Student: The target is a bacterial CheY-like receiver domain: MKILITEDEPIVADELEAIVTDLGHQVVGIAGSSRRAFKLAETTGCDLAFVDVHLSDGMTGPAVARHLSEDAHATVIFTTSNPRHVPADFSSACGILVKPYSEHSVKSAVAFVVDCMETGRSLRPKPRTLELSPAYAARWKVS

The starting binder is a nanobody: EVQLVESGGGLVQAGGSLRLSCVASGISISDNRLAWYRQPPGNERDWVATIFGSDTSYADSVKGRFTVSRDNAKNTLYLQMNSLEPEDTATYYCWDARNAIWGQGTLVTVSS

Co-folded model of the target and the binder:
């Protein structure tokens, strides 16, 4: 999977990059602001994105997630300590990982989401640490 | 066994009020993102309201008329519906995003 990371905390972004690279995915970019995320999405493309709600240019993560989901057709996971600011429709994202999270929680969520993206359905239990949108629960037939 | 069970639906006159309940069993709903959706006859499910912690949000069509709340001690989500309109007629469902489960629904019919 080609993965975009939208996160303005460098240590957190580096940890996410290491985790998904260890799983065999390619990080196509790291953006700390909405403006950079939009530019990277247009120039590189991505299959999956991590998006924090608060970025260096404000609470712009929901707008980034909506653009990546609806316009770029990527699957988006929010990774945030501010889950209460995710809109009710998840900005068309598939789910939320609430900070702080463990390496295991990230690996489990990515494995679940990638299986669903590749097969169109849930082949493993949803990790409890991943909140899932009802639209994606229906799309992936999560029971 | 994990489930959500809605109740409190029924027939009500326009301008009236109803209070819906969604009781969770097999899970704790404390700190979970919980939502009410509604499915009008012949239509898709529409979002109504969400509660997460003390934060609430509402669809424009219900703002000022509906109030979502939670009682963690009773493991129950509520929807207080006031000034009901015929357009509010729908089956109402609760949703728990952490557990990715729906309730079975409770029917609300608003007559003019």
């Amino acid at each position: 999977m080609k993965i975009l990371i939208t996160e303005d905390e460098p240590i957190v972004a580096d940890e996410l990059e290491a985790i998904v690279t260890d799983l065999g995915h390619q990080v196509v970019g790291i953006a700390g602001s909405s403006r950079r995320a939009f530019k990277l999405a247009e120039t590189t493309g991505c299959d999956l994105a991590f998006v924090d709600v608060h970025l260096s240019d404000g609470m712009t993560g929901p707008a980034v997630a909506r653009h990546l989901s609806e316009d770029a057709h990527a699957t988006v996971i929010f990774t945030t300590s501010n889950p209460r600011h995710v809109p009710a429709d998840f900005s068309s994202a598939c789910g939320i990982l609430v900070k702080p999270y463990s390496e295991h929680s990230v690996k489990s969520a990515v494995a679940f989401v990638v299986d669903c993206m590749e097969t169109g359905r849930s082949l493993r239990p949803k990790p409890r640490t991943l909140e899932l949108s009802p639209a994606y629960a229906a799309r992936w037939k999560v029971s | 066994e994990v489930q959500l069970v809605e109740s409190g639906g029924g027939l009500v006159q326009a301008g009236g009020s109803l209070r819906l309940s969604c009781v969770a069993s097999g899970i704790s709903i404390s700190d979970n993102r919980l939502a009410w959706y509604r499915q009008p006859p012949g239509n898709e499910r529409d979002w109504v309201a969400t509660i997460f912690g003390s934060d609430t949000s509402y669809a424009d069509s219900v703002k000022g008329r509906f109030t979502v709340s939670r009682d963690n001690a009773k493991n129950t989500l509520y929807l207080q519906m006031n000034s009901l309109e015929p357009e509010d007629t729908a089956t109402y469902y609760c949703w728990d995003a952490r557990n990715a489960i729906w309730g079975q629904g409770t029917l609300v019919t608003v007559s003019s």

How does it sit?

Tutor: The structures and outcomes here are all computed, with no binding measured, and numbering runs sequentially along each chain rather than by an antibody scheme. In the binder's CDR1, R33 hydrogen-bonds to the backbone of target P83, lies against F90 and forms a salt bridge with E131. In CDR2, F52 and D55 meet target R84. CDR3 runs along target K126, R128, E131 and L132, while binder Y37, W95 and W102 gather around target P134.

Student: What does G53→L + A97→V do?

Tutor: Predicted binding is stronger, and this mutant becomes the running best. In CDR2, G53 has no steady contact, whereas leucine reaches target R84. In CDR3, valine trades alanine's backbone hydrogen bond with target L132 for packing against E131 and P134. The pose shifts, and binder R33 gains the backbone of target V86 and P87 but loses its salt bridge. Added nonpolar contact may explain the gain, though neither swap can be credited alone.

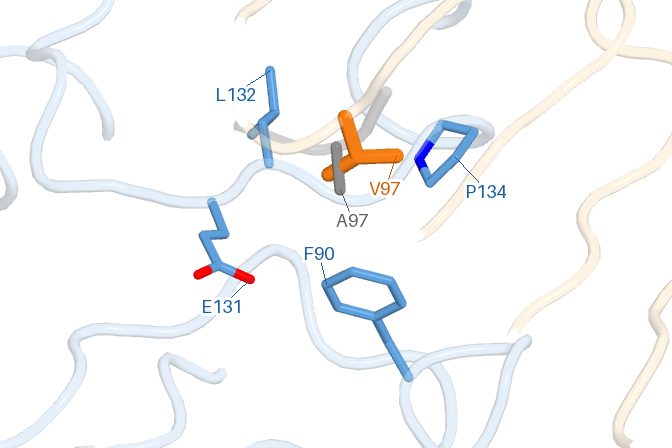
A97→V beside target F90, E131, L132 and P134, with the old side chain gray, the new one orange and target residues blue. Dashes in these pictures mark polar contacts in a single prediction; the text follows the consensus of the predictions, so the two can differ.

Student: And L34→M in CDR1?

Tutor: It is predicted to be harmless, with no real gain, so L34 stays. Neither side chain makes steady contact with the target.

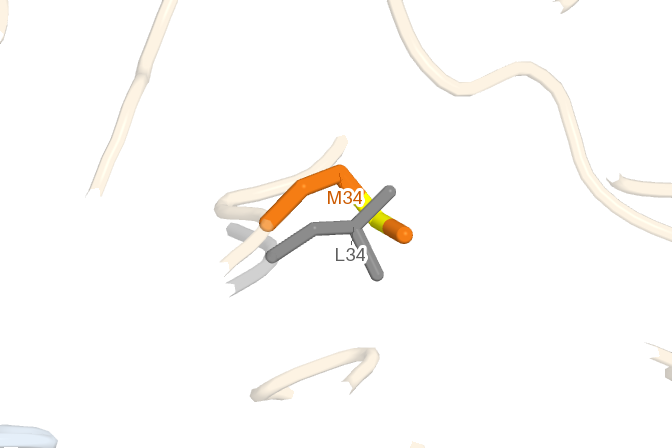
L34→M, with no target residue close enough to draw.

Student: What about L53→F + A100→D?

Tutor: The pair is computed to be favorable, and both swaps carry forward. Phenylalanine rests on target R84 as leucine does, but an aromatic face may suit arginine's flat, charged end better. Position 100 in CDR3 only grazes target K126 either way. Binder R33 also recovers its salt bridge with E131.

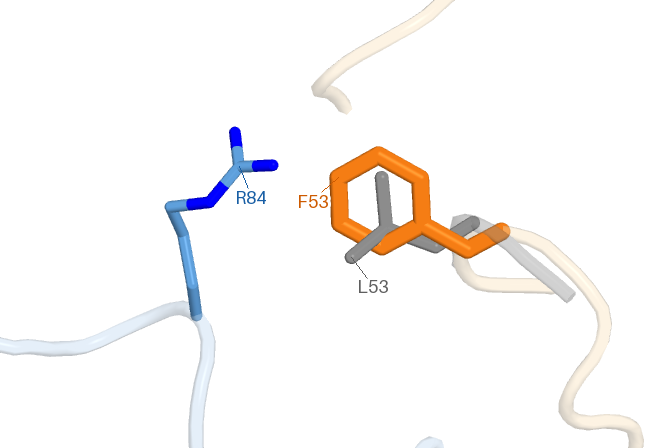
L53→F beside target R84.

Student: How does R33→I + D55→W fare?

Tutor: It is predicted to bind far worse, with no reliable pose, and is dropped. In the running best, R33 bonds to the backbone of target P83, V86 and P87 and pairs with E131, while D55 bonds to the backbone of A88. Isoleucine cannot form arginine's bonds, and tryptophan is much bulkier than aspartate, so either could be responsible.

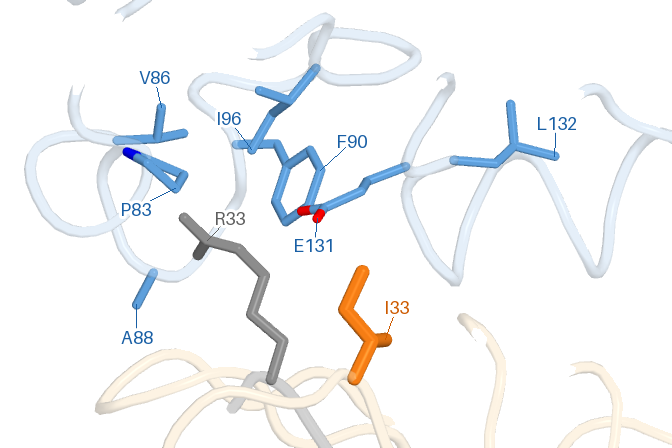
R33→I among target P83, V86, A88, F90, I96, E131 and L132.

Student: What happens with W95→Q, at the base of CDR3?

Tutor: The calculation strongly favors it, making it the running best. Tryptophan lies against target P134 and A137, whereas glutamine only brushes P134. Binder S57 gains contact with A88, but R33 and Y37 lose backbone bonds to P87 and P134. These contacts don't explain so large a gain; perhaps the big ring hinders the rest of the binder from settling.

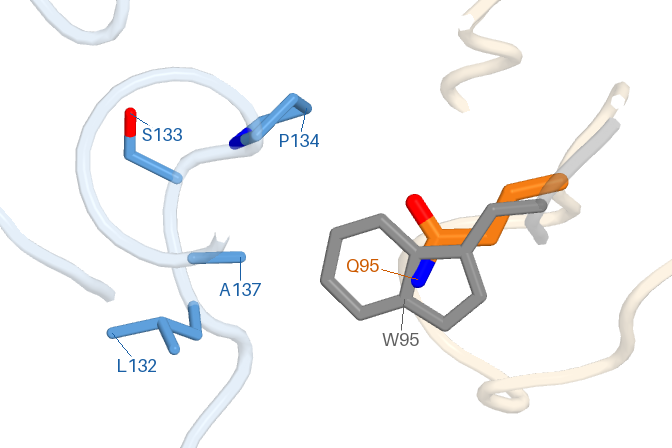
W95→Q near target L132, S133, P134 and A137.

Student: And F52→L + S57→A, both in CDR2?

Tutor: Together they are predicted to be helpful, and both are kept. Each gives up contact with target A88, with leucine staying on R84 and alanine on D89. Binder F53 picks up packing against R84, and R33 regains the P87 backbone. Smaller side chains may let the loop seat better.

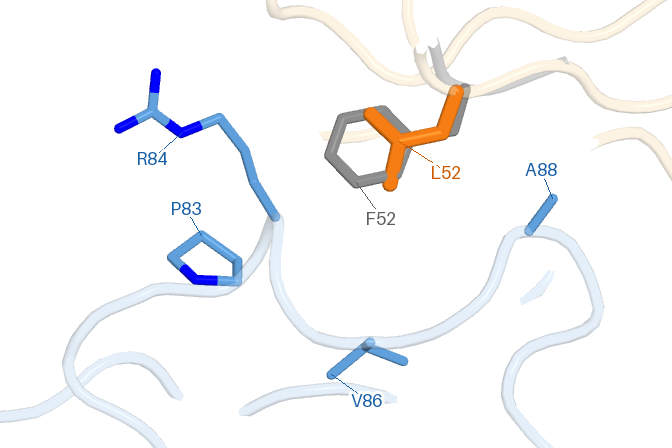
F52→L beside target P83, R84, V86 and A88.

Student: What comes of D31→E + F53→P?

Tutor: Predicted binding is much weaker, so the running best stands. In CDR1, D31 lies against target R84, but the longer glutamate hardly reaches it. Proline has no steady contact, and binder L52 loses R84 too. Uncovering that arginine is the likely cost, and proline may also distort the loop.

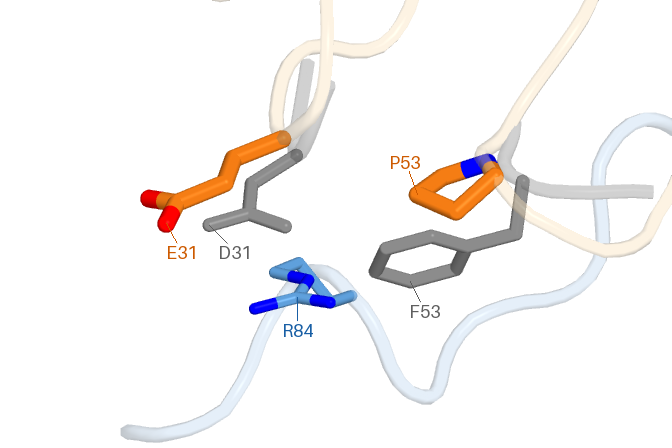
D31→E + F53→P beside target R84.

Student: Suppose we take F53→G + V97→A?

Tutor: That is computed to be highly unfavorable and is not kept. No trustworthy pose emerges once the side chains covering target R84, E131 and P134 are trimmed. The starting design has this same glycine and alanine, so the changed interface seems to depend on at least one of the larger residues.

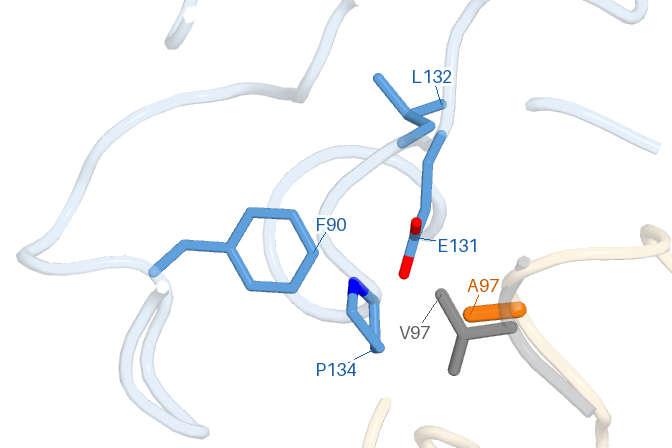
V97→A, laid onto the earlier design's pose, near target F90, E131, L132 and P134.

Student: How about D55→T + Q95→K?

Tutor: This mutant is predicted to bind worse and is set aside. Threonine keeps the bond to the target's A88 backbone and leans on P87, while lysine has no steady contact. Binder E44 and D100 gain salt bridges with target K141 and K126, but V97 loses E131. Extra salt bridges evidently don't guarantee a gain, and the blame cannot be divided between the swaps.

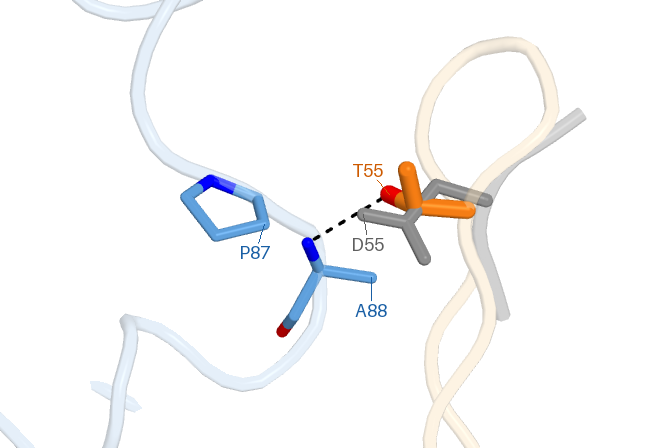
D55→T beside target P87 and A88.

Student: And D31→Y + R33→Y?

Tutor: The calculation heavily disfavors them and finds no convincing pose, so neither is kept. Tyrosine at 31 removes a negative charge beside target R84. At 33 it cannot supply the positive charge for E131, and probably cannot reproduce arginine's backbone bonds.

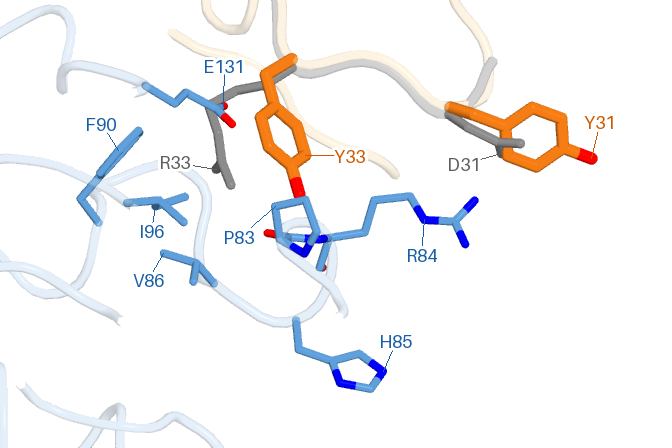
D31→Y + R33→Y, laid onto the earlier design's pose, near target P83, R84, H85, V86, F90, I96 and E131.

Student: What does D100→A do on its own?

Tutor: Predicted binding is about the same, and D100 stays. Both residues merely skim target K126. This suggests that F53 supplies the earlier gain from L53→F + A100→D, although the surrounding design differs now.

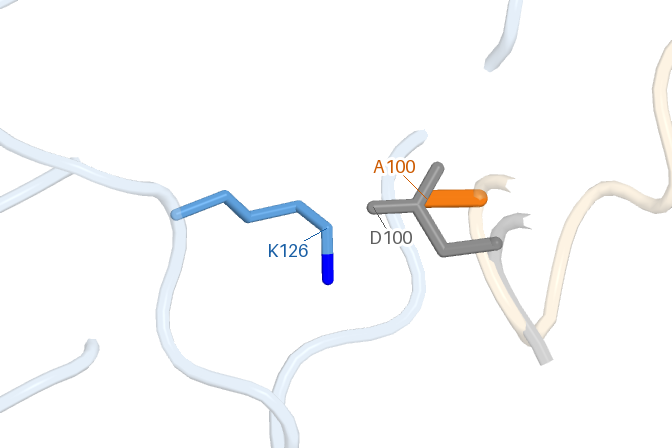
D100→A beside target K126.

Student: What about L52→V + F53→L?

Tutor: They are predicted to be harmful, leaving the running best in place. Both still touch target R84, and valine adds A88. Elsewhere, binder A35 and Y37 lose target P134, and E44 loses K141. The smaller pair may seat the binder differently, at the expense of its framework contacts.

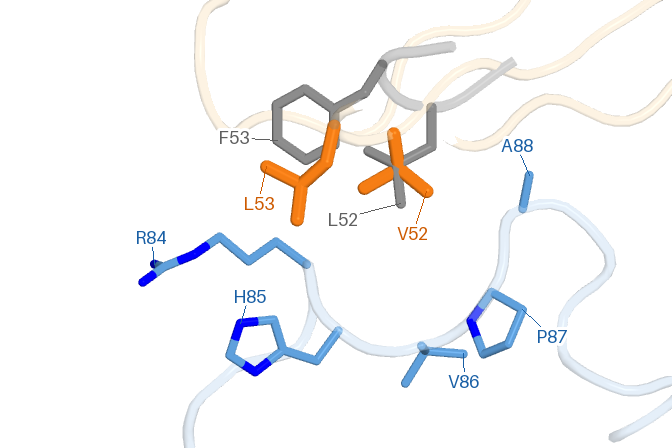
L52→V + F53→L near target R84, H85, V86, P87 and A88.

Student: And D100→K?

Tutor: Predicted binding is far weaker, so it is rejected. Lysine bonds to the backbone of target S143, while binder V97 loses E131. Since alanine serves as well as aspartate, losing the negative charge is unlikely to be the problem. A long, positive side chain near target K126 may instead be repelled and displace CDR3.

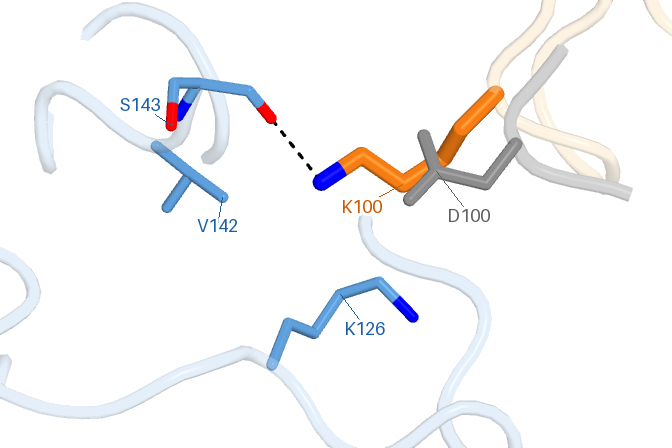
D100→K near target K126, V142 and S143.

Student: How does R33→S come out?

Tutor: It is computed to be very unfavorable, with no dependable pose, and R33 stays. Serine is too short to span the P83 to P87 backbone, F90 and E131 of the target. This swap isolates the arginine, whose loss could also account for the results of the isoleucine and tyrosine mutants.

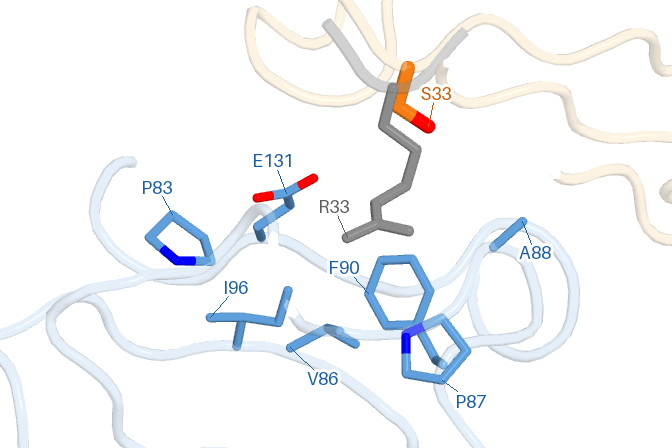
R33→S among target P83, V86, P87, A88, F90, I96 and E131.

Student: What about A57→I?

Tutor: That mutant is predicted to bind much worse and is discarded. Isoleucine keeps target D89 and adds A88, but binder T50 and D55 lose A88, including D55's backbone bond. The branched side chain seems to crowd out its neighbors.

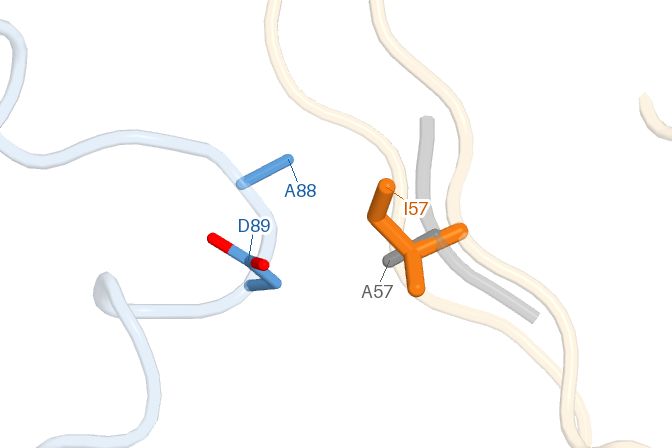
A57→I beside target A88 and D89.

Student: So which design is best overall?

Tutor: The one carrying F52→L + G53→F + S57→A + W95→Q + A97→V + A100→D. It has a confidently modelled interface and is predicted to bind far better than the start.

Its sequence is: EVQLVESGGGLVQAGGSLRLSCVASGISISDNRLAWYRQPPGNERDWVATILFSDTAYADSVKGRFTVSRDNAKNTLYLQMNSLEPEDTATYYCQDVRNDIWGQGTLVTVSS

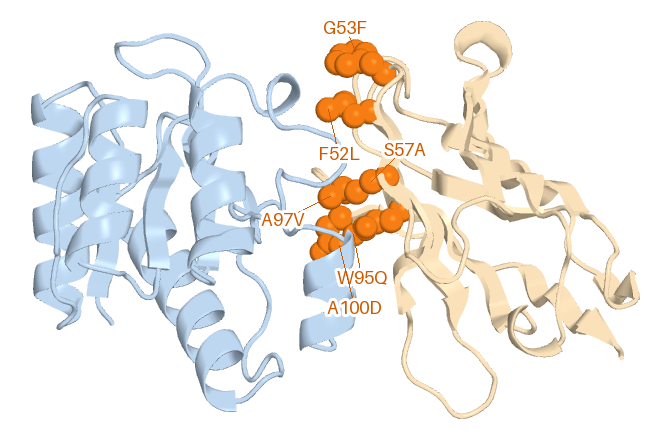
The final complex, with the target pale blue, the binder pale orange and side chains that differ from the start as orange spheres.

Student: What does this target want from a binder?

Tutor: The predictions favor arginine at binder position 33, tying the target's P83 to P87 backbone to F90 and E131. They favor covering target R84 with D31, leucine at 52 and an aromatic ring at 53. Beside target A88 and D89, they prefer a small residue at 57, leaving room for T50 and D55. Around target P134 and E131, they favor compact, nonpolar V97, supported by A35, Y37 and W47 on P134 and by R98 pairing with E131, with glutamine rather than tryptophan at 95.

They disfavor replacing R33, stripping the cover from R84, adding bulk at 57 and placing lysine at 100, where alanine and aspartate serve equally well.